Engineer: The target is the 16S rRNA (guanine(527)-N(7))-methyltransferase RsmG from Rhodoligotrophos.

Target sequence: MTARPDFSHPEVVAEQFGVSRESMARLQRYVDVLIRWNRSINLIGASTAEHIWQRHIADSLQLRRFLDTEQSLVDLGSGAGFPGLALALAFPEGSPAFAHLIESNRKKAAFLANAIRMTDAPAGVIPKRIEEVDVTALVPQPAVAVARALAPLARLLQLAQGFLGAGLGAVFLKGQDVESELTEAAKSWRIDADVYPSLVDASGRILVIRQAVHRN

Starting minibinder: MLTIEEKEKIAERILEEVKKAKDLEEIKKFALEYFELADPDHPEDKEEFLEFLEDYKDEEEFREDMEAQLETMLKYLRYRRRYYEKKRR

The predicted pose of the binder on its target:
Amino acid sequence: MTARPDFSHPEVVAEQFGVSRESMARLQRYVDVLIRWNRSINLIGASTAEHIWQRHIADSLQLRRFLDTEQSLVDLGSGAGFPGLALALAFPEGSPAFAHLIESNRKKAAFLANAIRMTDAPAGVIPKRIEEVDVTALVPQPAVAVARALAPLARLLQLAQGFLGAGLGAVFLKGQDVESELTEAAKSWRIDADVYPSLVDASGRILVIRQAVHRN
Amino acid sequence: MLTIEEKEKIAERILEEVKKAKDLEEIKKFALEYFELADPDHPEDKEEFLEFLEDYKDEEEFREDMEAQLETMLKYLRYRRRYYEKKRR
């Protein structure tokens, strides 16, 4: 068993995930804004707030290995901006990619707008419910949906139906129960996907969906 | 139904009015105009939005947050307008 890198150190995060110095500076500003806002509203759990680089930033950035950083993404229920805003801040210089951050909670949407402003992130906030977003209205058009810890897989697939039906893939951060969730979802869905271990959290899993189609 | 260009102009006006607003009540008035522009299909969410606005006690904090929301919305509308203008060419 190989020891995990110590992602509490931003320089380890930068080296592991190939993040430029400029992007790391933007990520640090994002972390600073997040800490200030978390004092007033519950954006991240208190137990993880002391470990933001490991528990949130690295946890988000590990998805880059499954993503095309030249292609736009949509984040389903972005919350504090994980994973979508963190990913956007790490897009390579000159990339045309854009992150659409869907978040219906008004306090969280206000935080996201503030974080985007303070970091000049290539991202925007959509203050709507996920199932109500018209994928054809998203410009630039996303190629992939991302999400963290939003719902059990079957429910998440229902919420993502419009995106999956438009041909998007998906990359979801899940827990150790992902295999049983896949079995349950397979009752209503035909799923073409793979599961990968998290590089950050031993109990974490990454679900990479190439296609999911609802059974009639 | 408002076009992208019409929404952009309204958002620009609201942003300028928020910058000039003299007190919390004026900012709140323009925040409501922002809500109607951002989420016209869900008027039932207005009460939740009003509750969110009641959390603001500091005028400058409120102004800055509303500016950020409007600037982010304008960025998105401008991306959309430029995209469709290029498509028509």

Analyst: Every structure and binding outcome here is a computed prediction, untested by experiment.

Engineer: Is the D55Y/E67D mutant predicted to bind worse than the starting design, our first parent?

Analyst: Yes, worse. In the parent, binder D55 forms a salt bridge with target K107, and binder E67 forms one with target R117. Tyrosine removes the first charge, while aspartate keeps the second on a shorter arm. The mutant has no reliable pose, so neither substitution can be singled out. The parent stays.

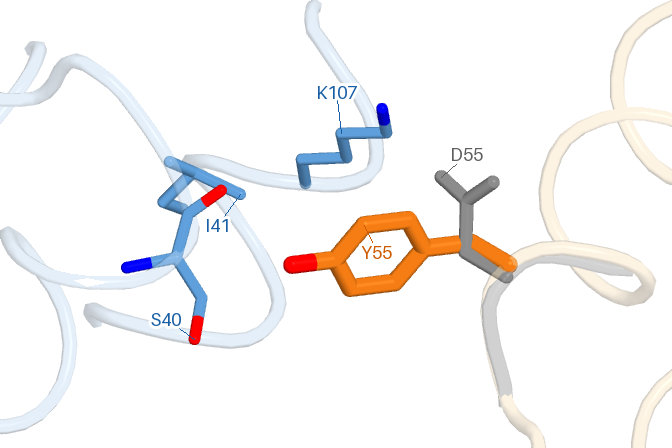
D55Y overlaid on the parent's pose near target S40, I41 and K107, with the old side chain gray, the new one orange and target residues blue. Dashes in these pictures mark polar contacts in a single prediction; the description keeps to bonds found in a majority of the models.

Engineer: Is Q69V/E71K favourable or unfavourable in the predictions?

Analyst: Unfavourable, so it is dropped. On the binder's fourth helix, Q69 rests against target A110 and A113, and E71 pairs with target R117. Valine is shorter and less suited to a helix, and lysine puts a positive charge beside an arginine. Either could hurt, but the mutant cannot be placed with confidence.

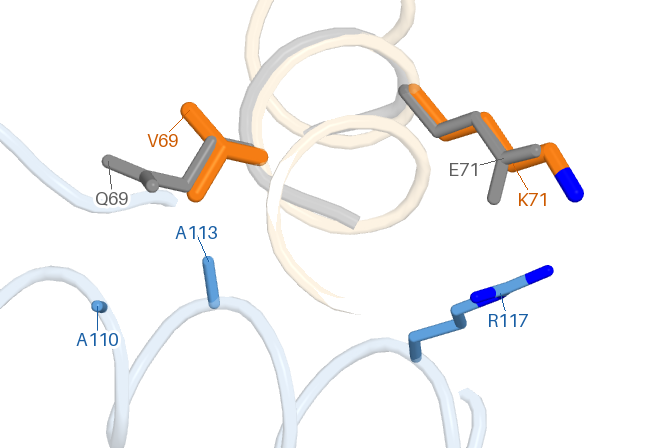
Q69V/E71K overlaid on the parent's pose, with target A110, A113 and R117.

Engineer: What is the predicted net effect of T72N/Y76L?

Analyst: A large gain in predicted binding, and this mutant becomes the parent. Binder T72 lay against target A113, whereas N72 lies along G124 and V125 on a target strand and hydrogen-bonds to the V125 backbone. Binder Y76 touched target F98, H100 and I126 and hydrogen-bonded to H100; the smaller L76 contacts F98 and G124.

Nearby, binder K75 gains contact with target F98 and a hydrogen bond to the A123 backbone, and binder Y83 bonds to target Q141. Some contacts go, including the salt bridge from binder D45 to target R129. The helix may be settling better against the strand, though the two substitutions share the credit.

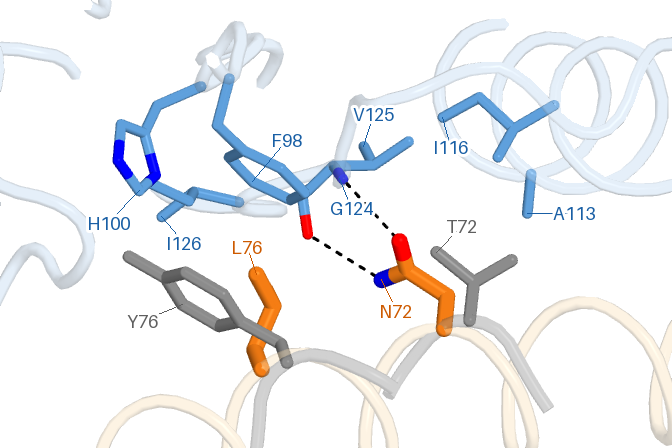
T72N/Y76L with target F98, H100, A113, G124, V125 and I126.

Engineer: Would N72Q hurt the binder's modelled grip?

Analyst: Yes, it is predicted to weaken binding greatly, and no dependable pose emerges. Glutamine offers the same amide as binder N72, one carbon farther out. That probably spoils the hydrogen bond to the target's V125 backbone and crowds a site that accommodates the shorter threonine and asparagine. N72 stays.

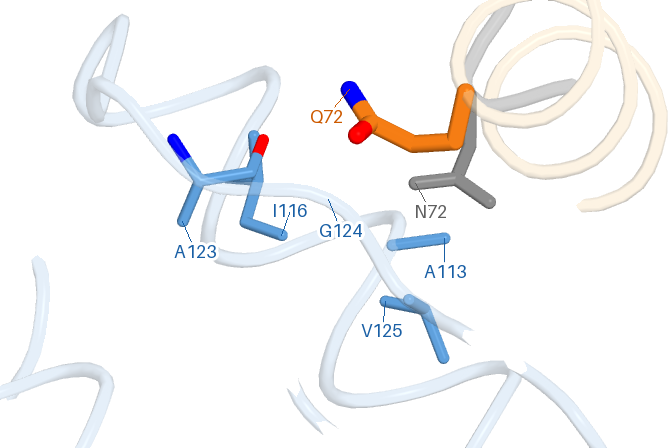
N72Q with target A113, I116, A123, G124 and V125.

Engineer: Is A68I expected to bind worse than the parent?

Analyst: Yes, worse, so alanine stays. Both side chains at binder position 68 meet target A113, N114 and R117, so the added bulk finds no new partner. Binder H42 and D45 pick up target R129, but binder E67, K75 and Y83 lose polar links to target R117, A121 and Q141, respectively. The branched side chain may be nudging the helix out of position.

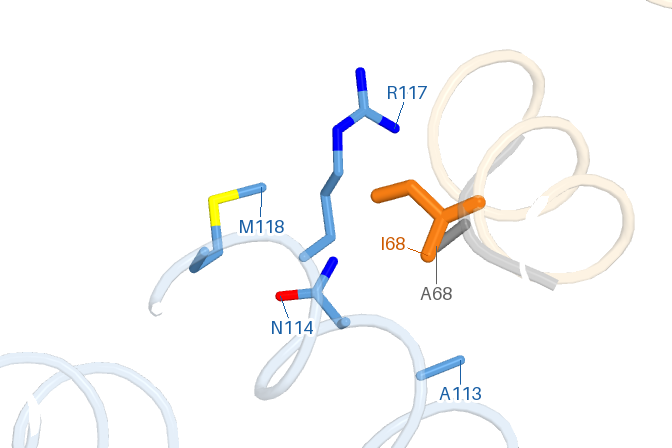
A68I with target A113, N114, R117 and M118.

Engineer: How would you class F52Y for predicted binding, favourable or unfavourable?

Analyst: Neither; it looks neutral. Either ring, on the binder's third helix, lies against target R106 and K107, whose long side chains offer a surface for aromatic packing. The hydroxyl gains no hydrogen bond to the target, and binder D55 merely adds some contact with K107. The parent keeps F52.

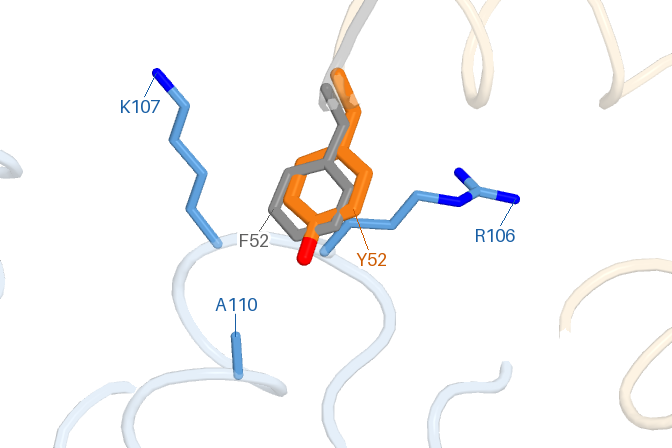
F52Y with target R106, K107 and A110.

Engineer: What does A68M/R80D do to predicted binding overall?

Analyst: It brings a large net loss in the prediction and is discarded. Binder A68 sits against the target helix bearing A113, N114 and R117, and binder R80 leans on target V139. Methionine adds bulk where isoleucine already fared poorly, while aspartate replaces a long side chain with a short acid beside a hydrophobic residue. Both are plausible causes, and there is no trustworthy pose to examine.

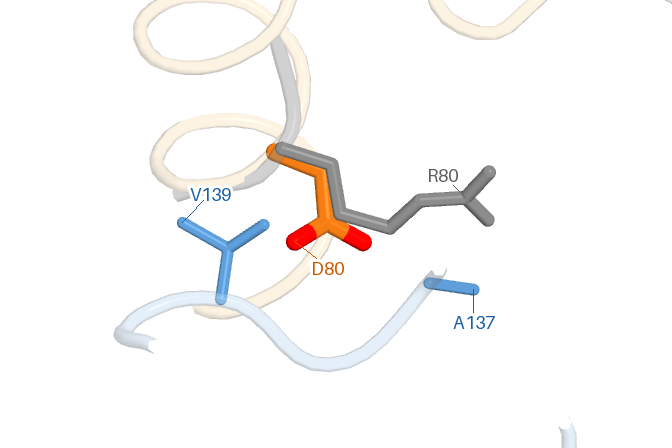
R80D overlaid on the parent's pose, with target A137 and V139.

Engineer: Would D65E weaken the predicted hold on the target?

Analyst: No, binding is expected to hold steady. Binder D65 touches target W37 and hydrogen-bonds to N114, while the longer E65 contacts target A110 instead. Binder F52 also gains A110, as binder Q69 loses it and binder A68 loses N114. The contacts seem to be reshuffled at little cost, and D65 is retained.

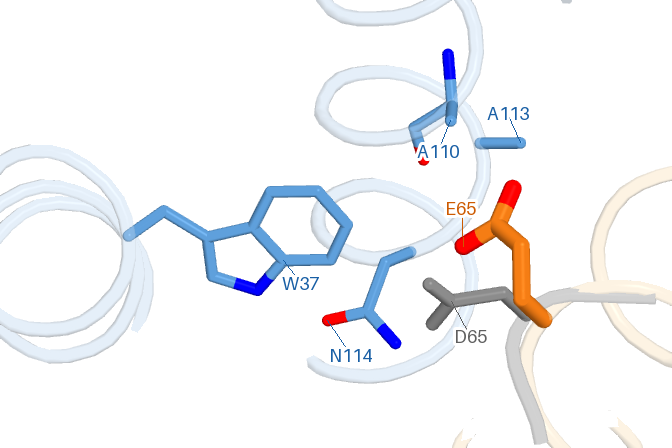
D65E with target W37, A110, A113 and N114.

Engineer: Does F35Q/E64L come out worse than the parent in the predictions?

Analyst: No, they are comparable, and the parent stands. Binder F35 rests on target R106, which Q35 only brushes, and binder D39 loses its salt bridge to that arginine. Binder E64 is only marginally in contact with target N114 and R117, while L64 makes a backbone hydrogen bond to R117, which needs no particular side chain. The changes could be offsetting each other, or each could matter little.

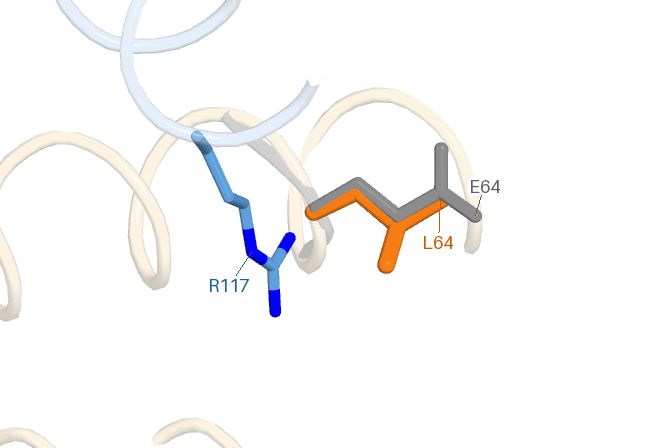
E64L beside target R117.

Engineer: Is E67L computed to be favourable or unfavourable?

Analyst: Neither; it is predicted to be neutral and is not kept. Leucine gives up the salt bridge from binder E67 to target R117 and hardly reaches the arginine. However, binder E64, a helical turn away, takes over the pairing. This suggests that R117 can be served by more than one nearby acid.

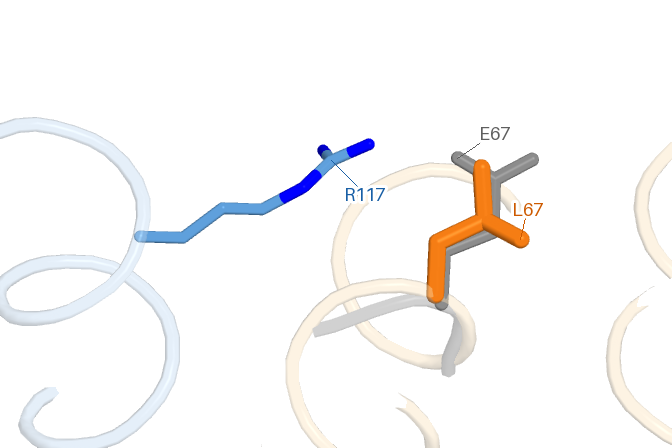
E67L beside target R117.

Engineer: What net effect is predicted for D45H?

Analyst: A net gain in predicted binding, making this the new parent. Binder D45, on the third helix, only grazes target R106. H45 sits against target E132 and hydrogen-bonds to it. Histidine can donate a hydrogen bond and offer a ring for packing, which plausibly suits an acidic partner better than aspartate does. Binder D55 also adds contact with target K107. The gain comes despite binder E44 now lying near the like charge of E132.

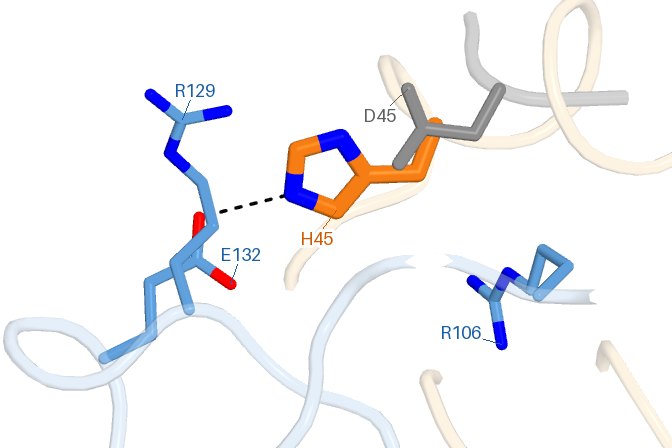
D45H with target R106, R129 and E132.

Engineer: Would E64M loosen the modelled grip?

Analyst: No, predicted binding is about the same. At binder position 64, glutamate and methionine both just skim target N114 and R117. This looks like a tolerant spot on the rim of the interface, at least with binder E67 there to pair with R117. The parent keeps E64.

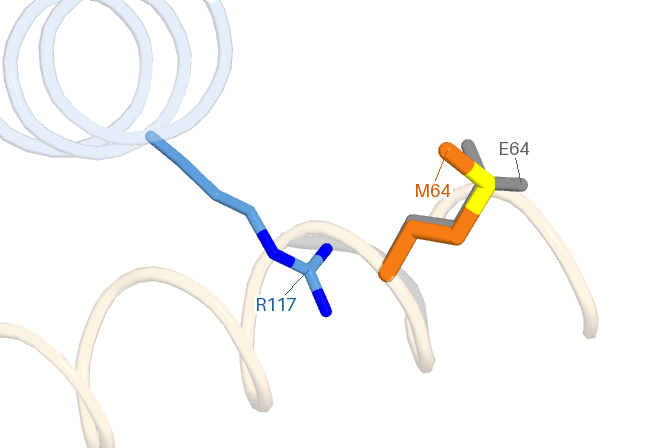
E64M beside target R117.

Engineer: Is D39W a worse binder than the parent, as predicted?

Analyst: Yes, it is predicted to be far worse and is rejected. D39, in a binder loop, forms a salt bridge with target R106. Tryptophan trades that for packing against target R106 and P127, and binder H42 and E44 both lose their proximity to target E132. F35Q/E64L lost the same salt bridge without a penalty, so the charge may not be the whole story. The large ring may also displace the loop.

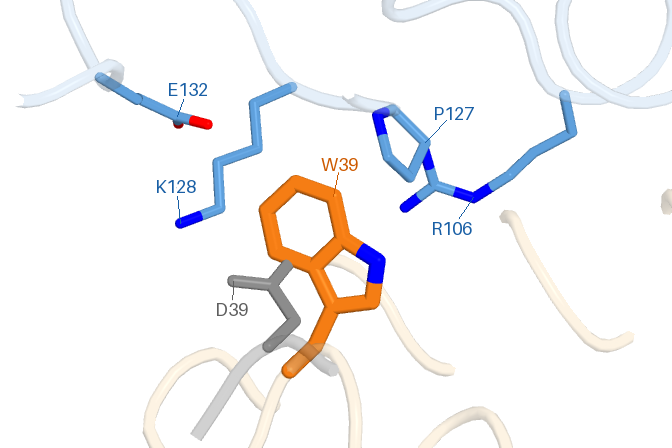
D39W with target R106, P127, K128 and E132.

Engineer: And is D39E favourable or unfavourable for predicted binding?

Analyst: Neither; it looks neutral, so D39 remains. Glutamate preserves the salt bridge to target R106, and binder E48 adds another. Binder H45 loses its hydrogen bond to target E132, but binder E44 no longer sits near that acid. These shifts may cancel. They also suggest that the hydrogen bond is not the only merit of H45.

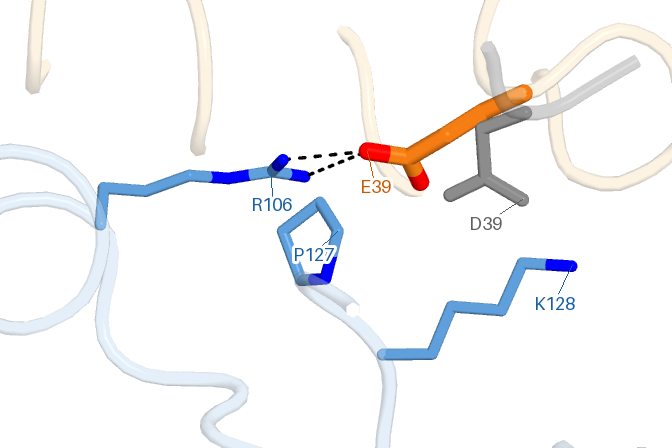
D39E with target R106, P127 and K128.

Engineer: What is the net effect of H42N/L76Q on modelled binding?

Analyst: A net loss in predicted binding, so neither is carried forward. H42, in the binder loop, rests on target E132, while N42 has no lasting target contact. Binder L76 packs against target F98; the polar Q76 leaves that ring for target G124 and a hydrogen bond to the V125 backbone. That bond and the removal of binder E44 from beside E132 apparently do not repay the lost packing, though either substitution could be responsible.

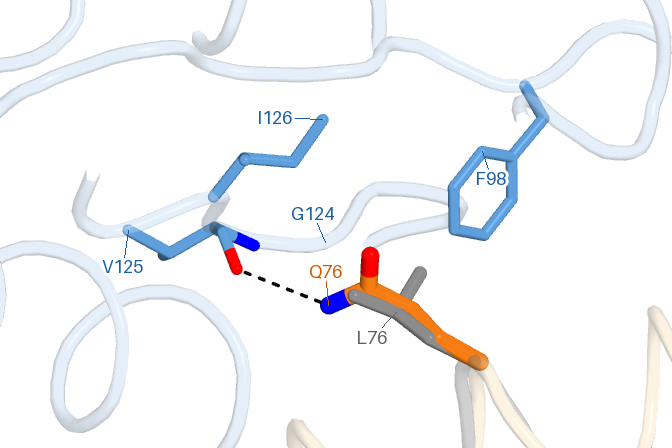
L76Q with target F98, G124, V125 and I126.

Engineer: Which design is best overall?

Analyst: The one carrying D45H/T72N/Y76L. It is predicted to bind far better than the starting design, with a confidently modelled interface.

Final sequence: MLTIEEKEKIAERILEEVKKAKDLEEIKKFALEYFELADPDHPEHKEEFLEFLEDYKDEEEFREDMEAQLENMLKLLRYRRRYYEKKRR

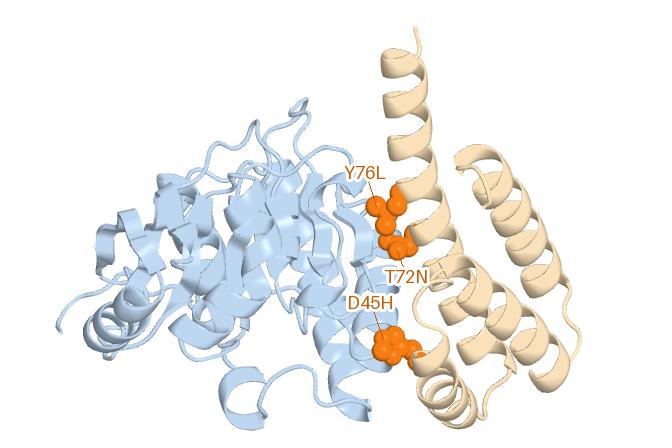
The final complex, with the target pale blue, the binder pale orange and the side chains that differ from the start as orange spheres.

Engineer: What does this target want from a binder?

Analyst: The predictions favor a helix fitted closely against the target's A110 to R117 stretch and the neighbouring strand. On the binder, that means a small residue at 68, asparagine at 72 to reach the target's V125 backbone, and leucine at 76 against target F98, although the benefit of those last two is seen only as a pair. Binder K75 bonds to the target's A121 and A123 backbone, and binder Y79, R80 and Y83 cover target V139.

Around that core, the models favor acids at binder 39, 55, 67 and 71 facing target R106, K107 and R117, with some freedom in which acid serves R117. They also favor aromatic rings at binder 49 and 52 against target R106, and histidines at binder 42 and 45 beside target E132. Binder 64 is forgiving, and 52 and 65 accept close relatives.

The clearest things to avoid are extra bulk at binder 68, extra length at 72 and a large ring at 39. Charge reversals at 71 and 80 are also suspect, but each appears only alongside another substitution.